Target, the bifunctional 4-hydroxy-2-oxoglutarate aldolase/2-dehydro-3-deoxy-phosphogluconate aldolase from the Terrabacteria group: MSMDYFVEDVKKHRVVMIYRGLGPEECLAFTEVLKETGIRYFEVTLNTPGAMESIKLMKDRFGSEVSVGAGTVLTAEQVKEVADAGGAYIISPNMNEDVIKTTKQLGLYSIPGAFTPTEIVRACEVGADMVKVFPINVVGAEYIRQLRGPLEDIPFMATGGVKLDMVEGLFKAGTDAIGLGVHLLGKEWVETKNWDELQASAKRFLRAAGYTEGGLAL

Starting design, a three-helix minibinder of 63 residues: SLRERLAELERLREQFEARGGRYAPPVAYLEELEAIAREVLAEVGDDDERALEVFRERIRRRR

Modelled complex:
């Protein structure tokens, strides 16, 4: 599958849901609930205990129904572990050339973190499929708008503290997707596993992102 | 520990059972994992690293 197909599908789905601090059983349960809202892309952070097992269980349970990758990937060895677990994409907080190159050598998709134009352009030169612009909450949507002047064609995933009231502005400014921490759906609802409220919250984020499938906006 | 993970599986299964019919496939999947966990705990007699390793291996081989 070409890089354009992956990136286009991520843009279509708008949201990459980030599981930070959820164990394997929680990752399964949250995905059962959240996939019904239209969220297709999930990231399991590697600094979470049990992350590789979570990736493997999600791949086993959901197959192609969702797509799962890893976040907080800092080394080429971790890329190899994610590939073995069945992860499809590699997301990082930083721009590391060995991580990007190893990701592409293994046939996975690369979404490295970057903040400055130099880092963004270098990530693309090395092979990145999309760039995670991180941390976006520090600077807001105007930063994306300014980047879009000289960097018109690079796919962006705005990530870092993305609250509901930021989402529309980020997409209007030119982000192609957002990385969304699961706790931003509602910390209390995550902690109590209030599935109905979690679904309602995810739908509000998707609506703010302009997500439509078959013309359904909610 | 594997015992702790089994307890979490049981809690999640009960929540999904309470939500009814559309969650029957998730319930069935969780029951399968619970059964594997119980088999491993009975066979290994230990809920530390060995039990978790055997559990992970058995899940992998079921496909």
């Amino acid at each position: 599958m070409s890089m354009d197909y992956f990136v286009e599908d991520v843009k279509k789905h708008r949201v990459v849901m980030i599981y930070r601090g959820l164990g394997p059983e929680e990752c399964l349960a949250f995905t059962e609930v959240l996939k019904e809202t239209g969220i297709r892309y999930f990231e399991v952070t590697l600094n979470t205990p049990g992350a590789m097992e979570s990736i493997k269980l999600m791949k086993d349970r959901f197959g192609s129904e969702v797509s799962v990758g890893a976040g907080t990937v800092l080394t080429a060895e971790q890329v190899k572990e994610v590939a073995d677990a069945g992860g499809a994409y590699i997301i990082s907080p930083n721009m590391n050339e060995d991580v990007i190159k190893t990701t592409k050598q293994l046939g996975l998709y690369s979404i490295p973190g970057a903040f400055t134009p130099t880092e963004i352009v270098r990530a693309c030169e090395v092979g990145a499929d999309m760039v995670k612009v991180f941390p976006i909450n520090v600077v807001g949507a105007e930063y994306i708008r300014q980047l879009r002047g000289p960097l018109e064609d690079i796919p962006f995933m705005a990530t870092g503290g993305v609250k509901l009231d930021m989402v529309e502005g980020l997409f209007k400014a030119g982000t192609d997707a957002i990385g969304l921490g699961v706790h931003l759906l509602g910390k209390e609802w995550v902690e109590t596993k209030n599935w109905d409220e979690l679904q309602a919250s995810a739908k509000r984020f998707l609506r703010a992102a302009g997500y439509t499938e078959g013309g359904l906006a909610l | 520990s594997l015992r702790e993970r089994l307890a979490e599986l049981e809690r999640l299964r009960e929540q999904f059972e309470a939500r009814g019919g559309r969650y029957a496939p998730p319930v069935a999947y969780l029951e399968e994992l619970e059964a594997i966990a119980r088999e491993v705990l009975a066979e290994v007699g230990d809920d530390d690293e060995r039990a978790l390793e055997v559990f992970r291996e058995r899940i992998r081989r079921r496909r």

The site on the target was mostly helical. It combined acidic residues (Glu25, Glu32, Glu36, Glu53, Asp60, Asp196), basic ones (Lys56, Arg61, Lys193) and nonpolar ones (Leu28, Ala29, Val33, Leu57, Trp195).

All structures and binding effects here were computed, and only experiments could confirm them. Each mutant was made from, and compared with, the baseline, meaning the best design up to that point.

## Mutant 1: P26S

Binder Pro26, in helix 2, rested against target Glu32. The P26S variant showed a gain in predicted affinity and became the baseline. Ser26 kept that contact and hydrogen-bonded to target Glu32 and Arg61, so a hydroxyl probably suited this charged spot better than proline's ring. Elsewhere, binder Tyr23 met target Glu36, while binder Phe16 left target Trp195.

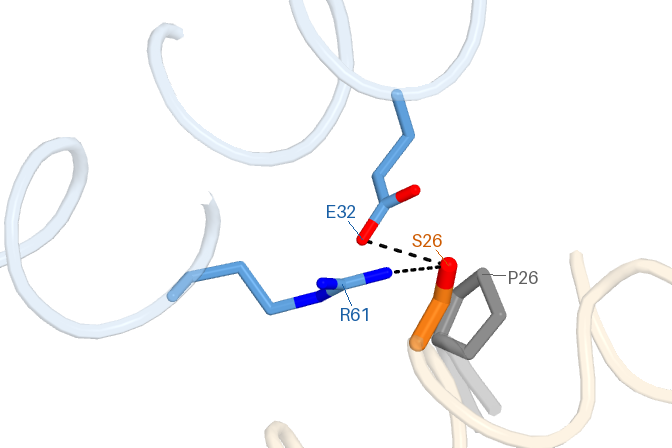
P26S beside target Glu32 and Arg61, with the old side chain gray, the new one orange and target residues blue. In every panel, a dashed line is a polar contact in that particular model; a bond that most other predictions lack is treated as absent in the text.

## Mutant 2: R56A

Binder Arg56, in helix 3, lay against target Glu53 and formed a salt bridge with it. Introduced into the binder, R56A severely compromised predicted affinity. Ala56 made no lasting contact, presumably lacking the reach and charge to engage this acidic surface.

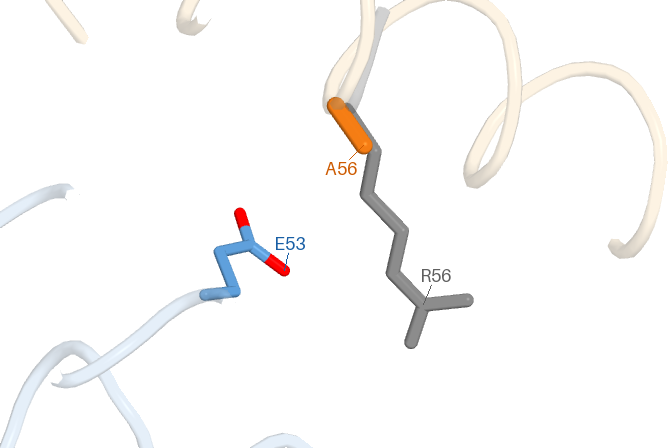
R56A beside target Glu53.

## Mutant 3: R5P+P25R

Binder Arg5, in helix 1, touched target Pro24 and formed salt bridges with target Glu25 and Glu53. Binder Pro25, in helix 2, grazed target Arg61. In this mutant, predicted binding was greatly diminished, and no reliable pose emerged. Proline may have disrupted both the bridges and the helix, and the new arginine may have repelled target Arg61, but these effects were not separated.

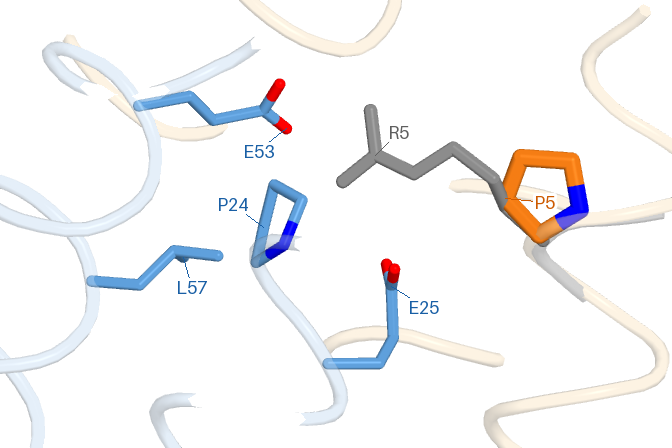
R5P overlaid on the earlier pose, with target Pro24, Glu25, Glu53 and Leu57.

## Mutant 4: R5Q+I59K

This pair replaced the binder's salt-bridging Arg5 and its Ile59, which sat in helix 3 against target Leu57. The variant showed a large loss of predicted affinity and could not be placed with confidence. Either mutation could have been responsible: glutamine removed a charge facing two glutamates, and lysine added one beside a nonpolar side chain.

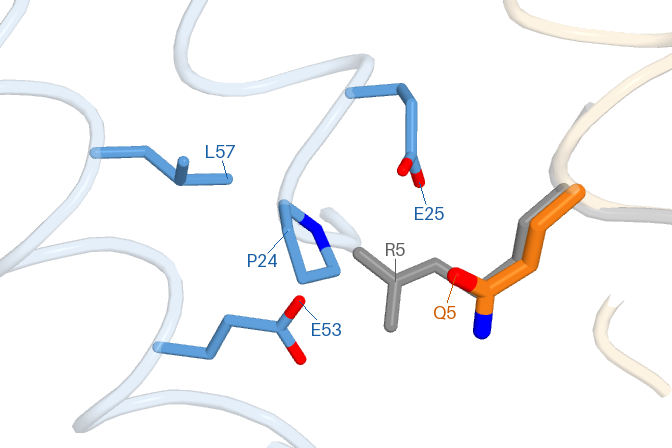
R5Q overlaid on the earlier pose, with target Pro24, Glu25, Glu53 and Leu57.

## Mutant 5: L33P

Binder Leu33, in helix 2, also contacted target Leu57. Introducing L33P severely compromised modelled affinity and left the binding arrangement uncertain. Proline cannot donate a backbone hydrogen bond, so it probably distorted the helix besides removing a hydrophobic contact.

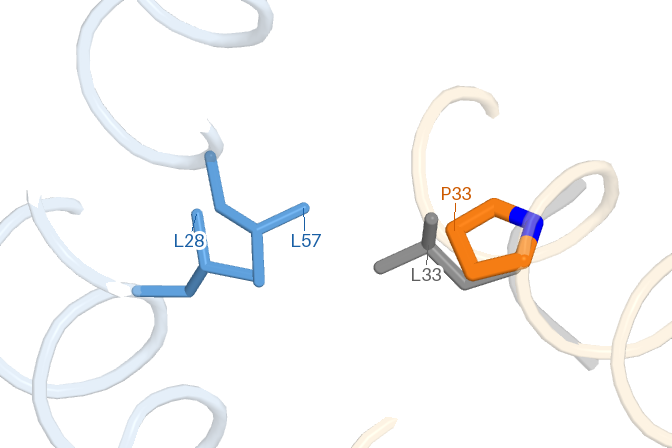
L33P overlaid on the earlier pose, with target Leu28 and Leu57.

## Mutant 6: P25E+R60M

Binder Pro25 only brushed target Arg61, as binder Arg60, in helix 3, did target Lys56. Predicted binding was enhanced, and both mutations joined P26S in the baseline.

Binder Glu25 formed a salt bridge with target Arg61, and Met60 nestled among target Met52, Glu53, Lys56 and Ala85. Binder Tyr29 reached target Leu57 and binder Arg62 gained a backbone hydrogen bond to target Lys56, although binder Arg56 lost its salt bridge. The new charge pair, methionine's flexible packing, or both could explain the gain.

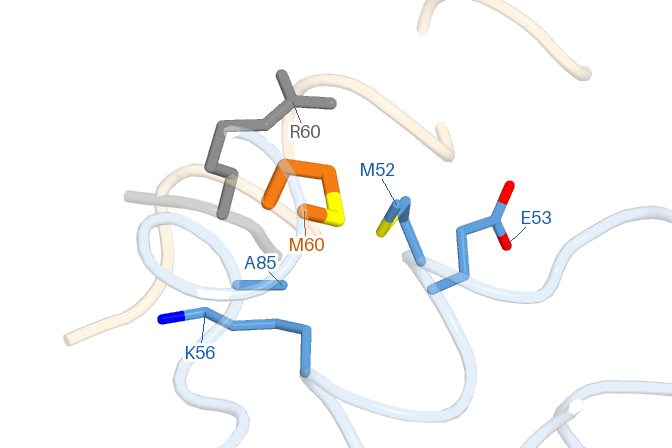
R60M with target Met52, Glu53, Lys56 and Ala85.

## Mutant 7: D48E

Binder Asp48, in helix 3, had no persistent contact with the target. The D48E variant was about level in predicted affinity and was not kept. Glu48 likewise stayed clear of the interface, and it preserved the charge.

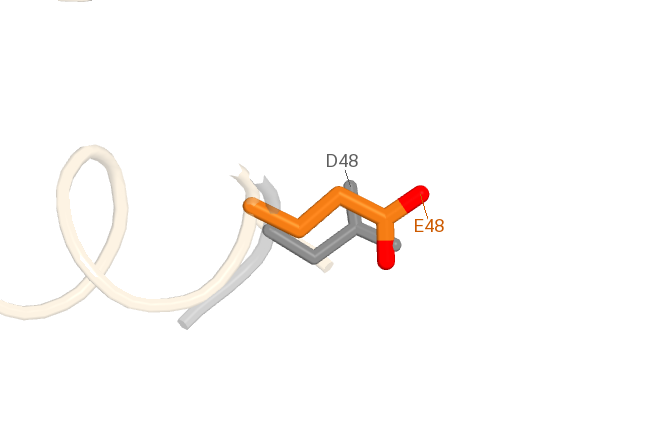
D48E, with no target residue near enough to draw.

## Mutant 8: V44Y

Binder Val44, in helix 2, also lay away from the target. With V44Y introduced, expected affinity was essentially conserved, and the baseline stood. The larger ring found no target partner, which probably explained the indifference.

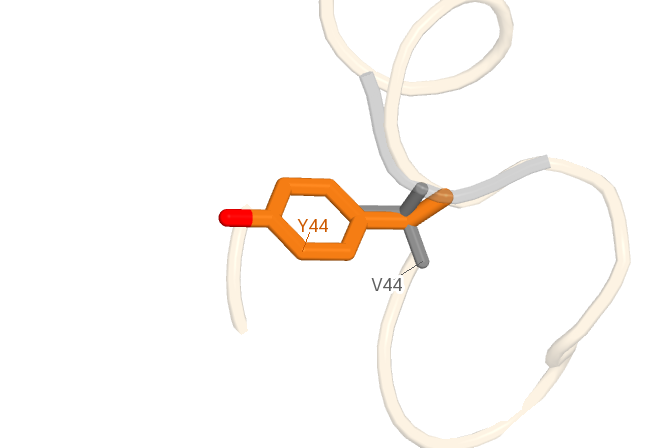
V44Y, with no target residue close enough to show.

## Mutant 9: R56L+M60L

Binder Arg56 still touched target Glu53, and Met60 lay among target Met52, Glu53, Lys56 and Ala85. The mutant's predicted binding was diminished. Binder Leu56 contacted target Glu53 and Leu57, while Leu60 reached only target Lys56 and Asp60. Despite some new contacts elsewhere, binder Glu25 lost its salt bridge, and binder Tyr29 and Leu33 left target Leu57. The branched leucines may have altered how helix 2 was seated.

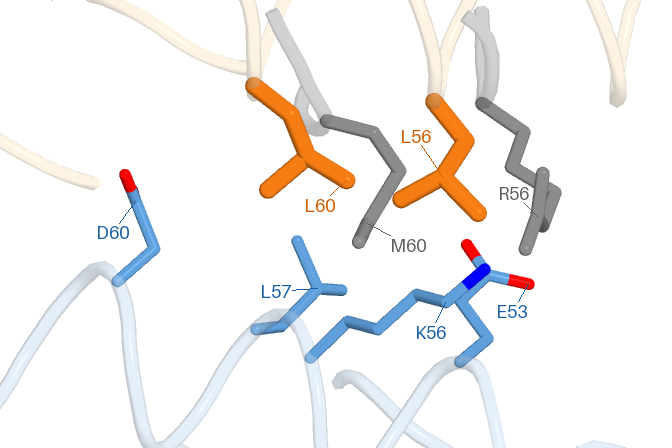
R56L+M60L with target Glu53, Lys56, Leu57 and Asp60, the old binder overlaid on the new pose.

## Mutant 10: E25Q+M60Y

Binder Glu25 paired with target Arg61, and Met60 occupied the patch around target Met52. This variant lost predicted affinity. Neutral Gln25 scarcely met target Arg61, and Tyr60 leaned on target Lys56 alone. The missing charge, a rigid ring fitting less well than methionine, or both may have been responsible.

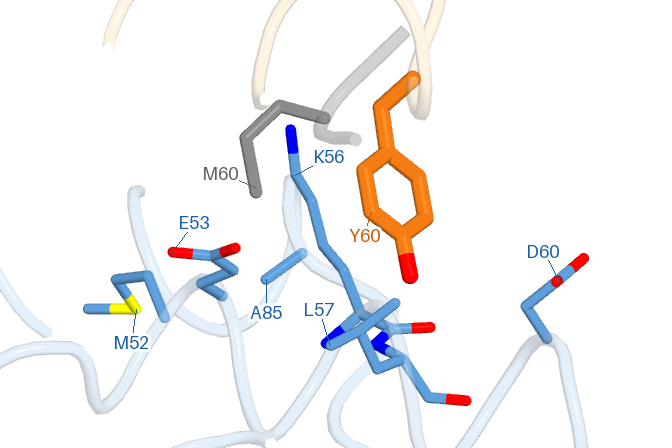
M60Y with target Met52, Glu53, Lys56, Leu57, Asp60 and Ala85.

## Mutant 11: R5K+R56N

Binder Arg5 bridged target Glu25 and Glu53, and binder Arg56 rested on the latter. Introduced together, R5K+R56N compromised computed affinity. Lys5 retained both salt bridges, but Asn56 hardly reached target Glu53, and binder Met60 lost contact with it. That pointed toward the shorter residue at position 56, without clearing the lysine.

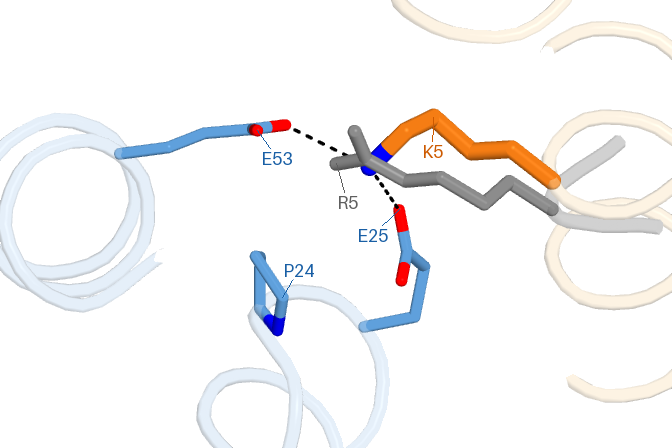
R5K with target Pro24, Glu25 and Glu53.

## Mutant 12: R19K+Y29V

Binder Arg19, in helix 1, lay on target Trp195 and paired with target Asp196. Binder Tyr29, in helix 2, spanned target Leu28, Leu57, Asp60 and Arg61. Predicted binding was sharply diminished. Lys19 only skimmed its two partners, and Val29 retained just target Arg61. Both mutations removed broad, flat groups, and positive charge alone apparently could not preserve arginine's contacts.

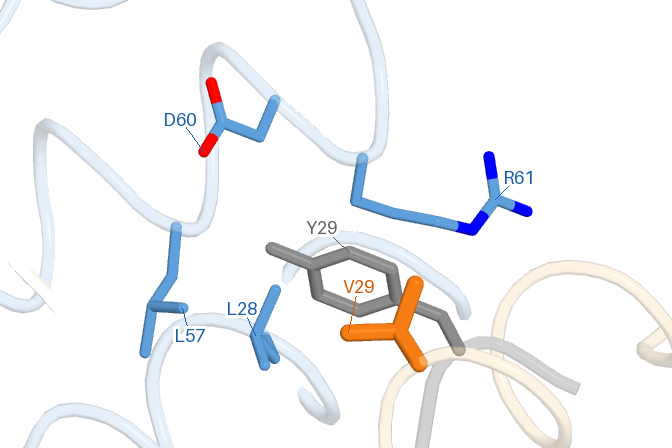
Y29V with target Leu28, Leu57, Asp60 and Arg61.

## Mutant 13: R19N+R56H

Binder Arg19 engaged target Trp195 and Asp196, while binder Arg56 touched target Glu53. The variant suffered a large loss of predicted affinity. His56 kept its partner and added a hydrogen bond, whereas Asn19 held no stable contact. Binder Tyr23 also lost a hydrogen bond to target Glu36. Position 19 seemed the likelier cause, though it was never mutated alone.

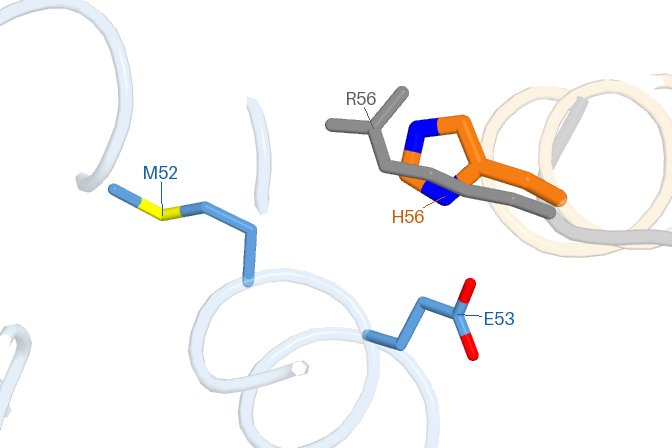
R56H with target Met52 and Glu53.

## Mutant 14: Q15Y

Binder Gln15, in helix 1, hydrogen-bonded to target Trp195. Placed in the binder, Q15Y reduced expected affinity. Tyr15 lay against target Trp195 and Asp196 and hydrogen-bonded to target Asp196 and Gln199. However, the binder shifted, and its Arg5 lost both salt bridges. The richer local contacts apparently did not repay that cost.

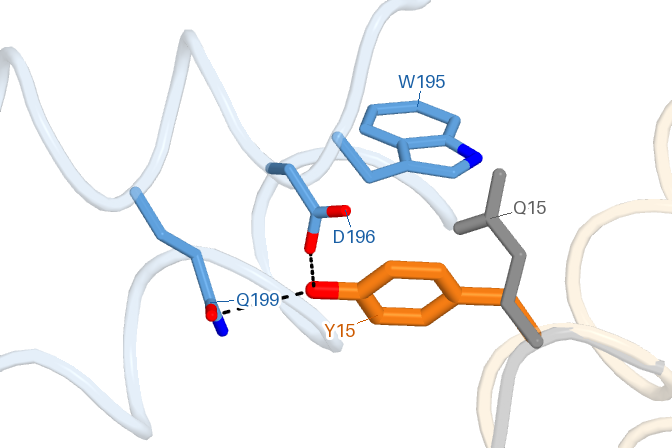
Q15Y with target Trp195, Asp196 and Gln199, the old binder overlaid on the new pose.

## Mutant 15: Y23H+F55Y

Binder Tyr23, in a loop, touched and hydrogen-bonded to target Glu36, while binder Phe55, in helix 3, grazed target Glu25. Modelled binding was enhanced, and both mutations entered the baseline.

His23 made its packing contact and hydrogen bond with target Glu32 instead, and Tyr55 only brushed target Glu25 and Glu53. Binder Phe16 regained target Trp195 and binder Ser26 its hydrogen bond to target Arg61, although Met60 left target Ala85. The contacts suggested a better-seated loop, but neither mutation was isolated.

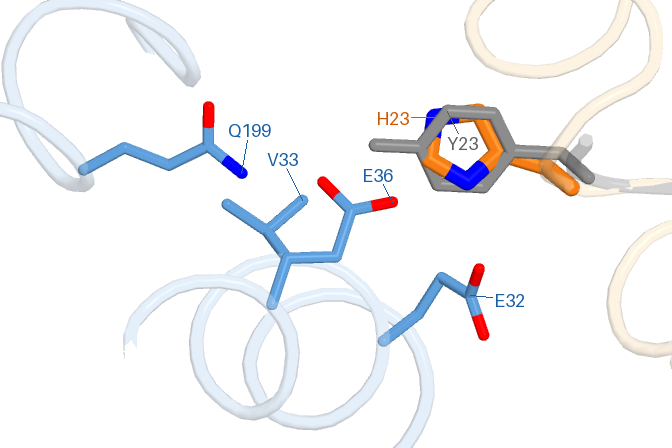
Y23H with target Glu32, Val33, Glu36 and Gln199.

## Mutant 16: R5F+R62I

Binder Arg5 paired with target Glu25 and Glu53, and binder Arg62, in the terminal loop, made a backbone hydrogen bond to target Lys56. The variant showed a steep loss of predicted affinity, with no dependable pose. A backbone bond need not depend on the side chain, so the charge lost at position 5 was the more plausible cause.

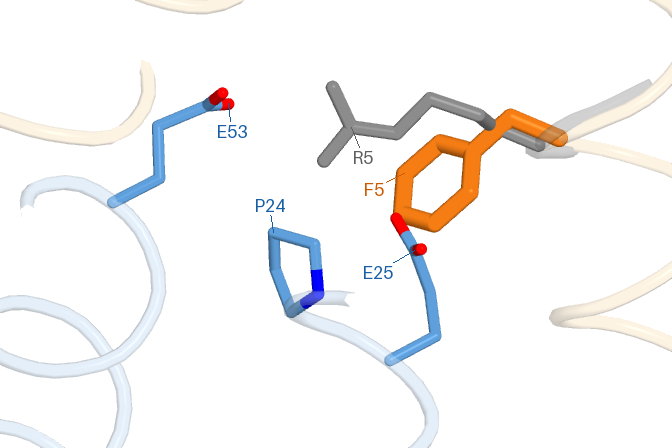
R5F overlaid on the earlier pose, with target Pro24, Glu25 and Glu53.

## Mutant 17: E8S+E25A

Binder Glu8, in helix 1, touched target Glu25 and sat near target Glu26. Binder Glu25 paired with target Arg61 but lay close to target Glu65. Introducing E8S+E25A roughly conserved predicted affinity, and the baseline was unchanged. Both small residues made only marginal contact, and binder Arg56 left target Glu53. Relief of like-charge repulsion may have offset the lost interactions.

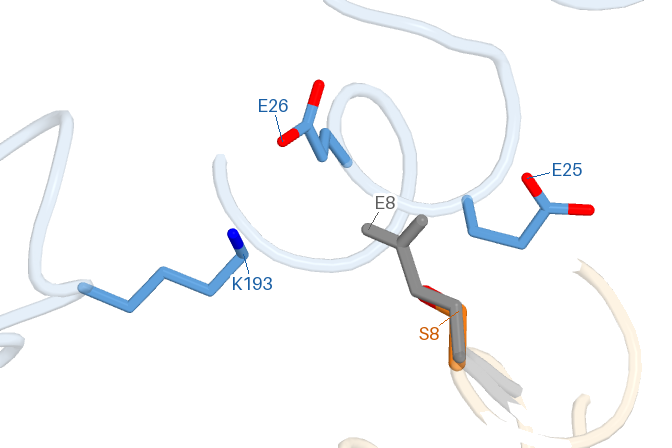
E8S with target Glu25, Glu26 and Lys193.

## Mutant 18: R22K+L33A

Binder Arg22, in a loop, formed a salt bridge with target Glu36, and binder Leu33 rested on target Leu57. The mutant's predicted binding was greatly diminished. Lys22 kept the bridge, but Ala33 lost its contact, and binder Glu8 and Arg56 also lost packing. As alanine suits helices, this suggested that leucine's bulk mattered, although R22K may have contributed.

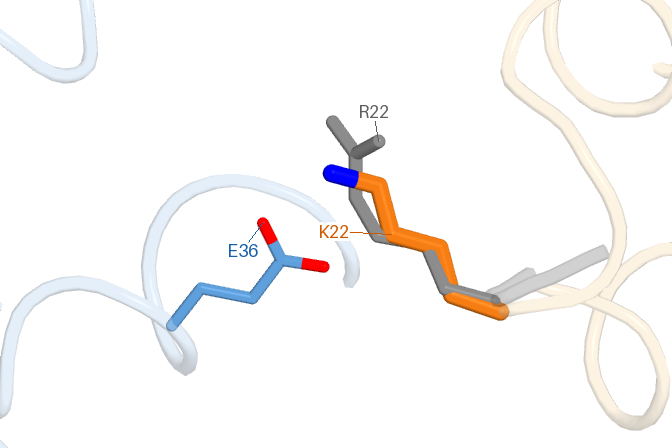
R22K beside target Glu36.

## What the predictions favored

The best design, mutant 15, carried Y23H+P25E+P26S+F55Y+R60M and was predicted to bind far better than the start, with a confidently modelled interface.

Its sequence: SLRERLAELERLREQFEARGGRHAESVAYLEELEAIAREVLAEVGDDDERALEVYRERIMRRR

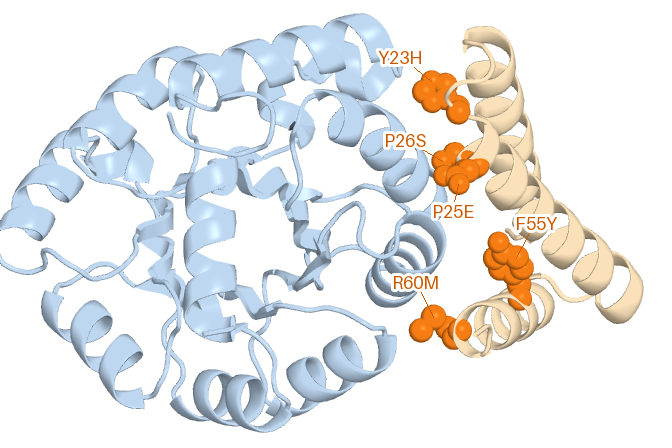
The final complex, with the target pale blue, the binder pale orange and side chains that differ from the start as orange spheres.

The predictions favored long, positive binder side chains facing the target's acids: Arg5 at target Glu25 and Glu53, Arg19 at target Asp196 and across Trp195, and Arg22 at target Glu36. Every mutant lacking binder Arg56, beside target Glu53, also fared worse. Near target Glu32, the preferred design used compact hydrogen-bonding residues, His23 and Ser26.

The favored packing came from binder Tyr29, Leu33 and Ile59 around target Leu57, and from a flexible Met60 near target Met52. Binder Leu9, Leu12 and Phe16 supplied further nonpolar contact but were never varied. Binder positions 44 and 48 tolerated the mutations tried, and its glutamates at 8 and 25 were dispensable together.

The predictions argued against proline within the contacting helices, uncharged residues at position 5, trimming the side chains around target Leu57, and tyrosine at position 15, which added local contacts but displaced the binder. Many of these preferences rested on paired mutations and so remained inferences.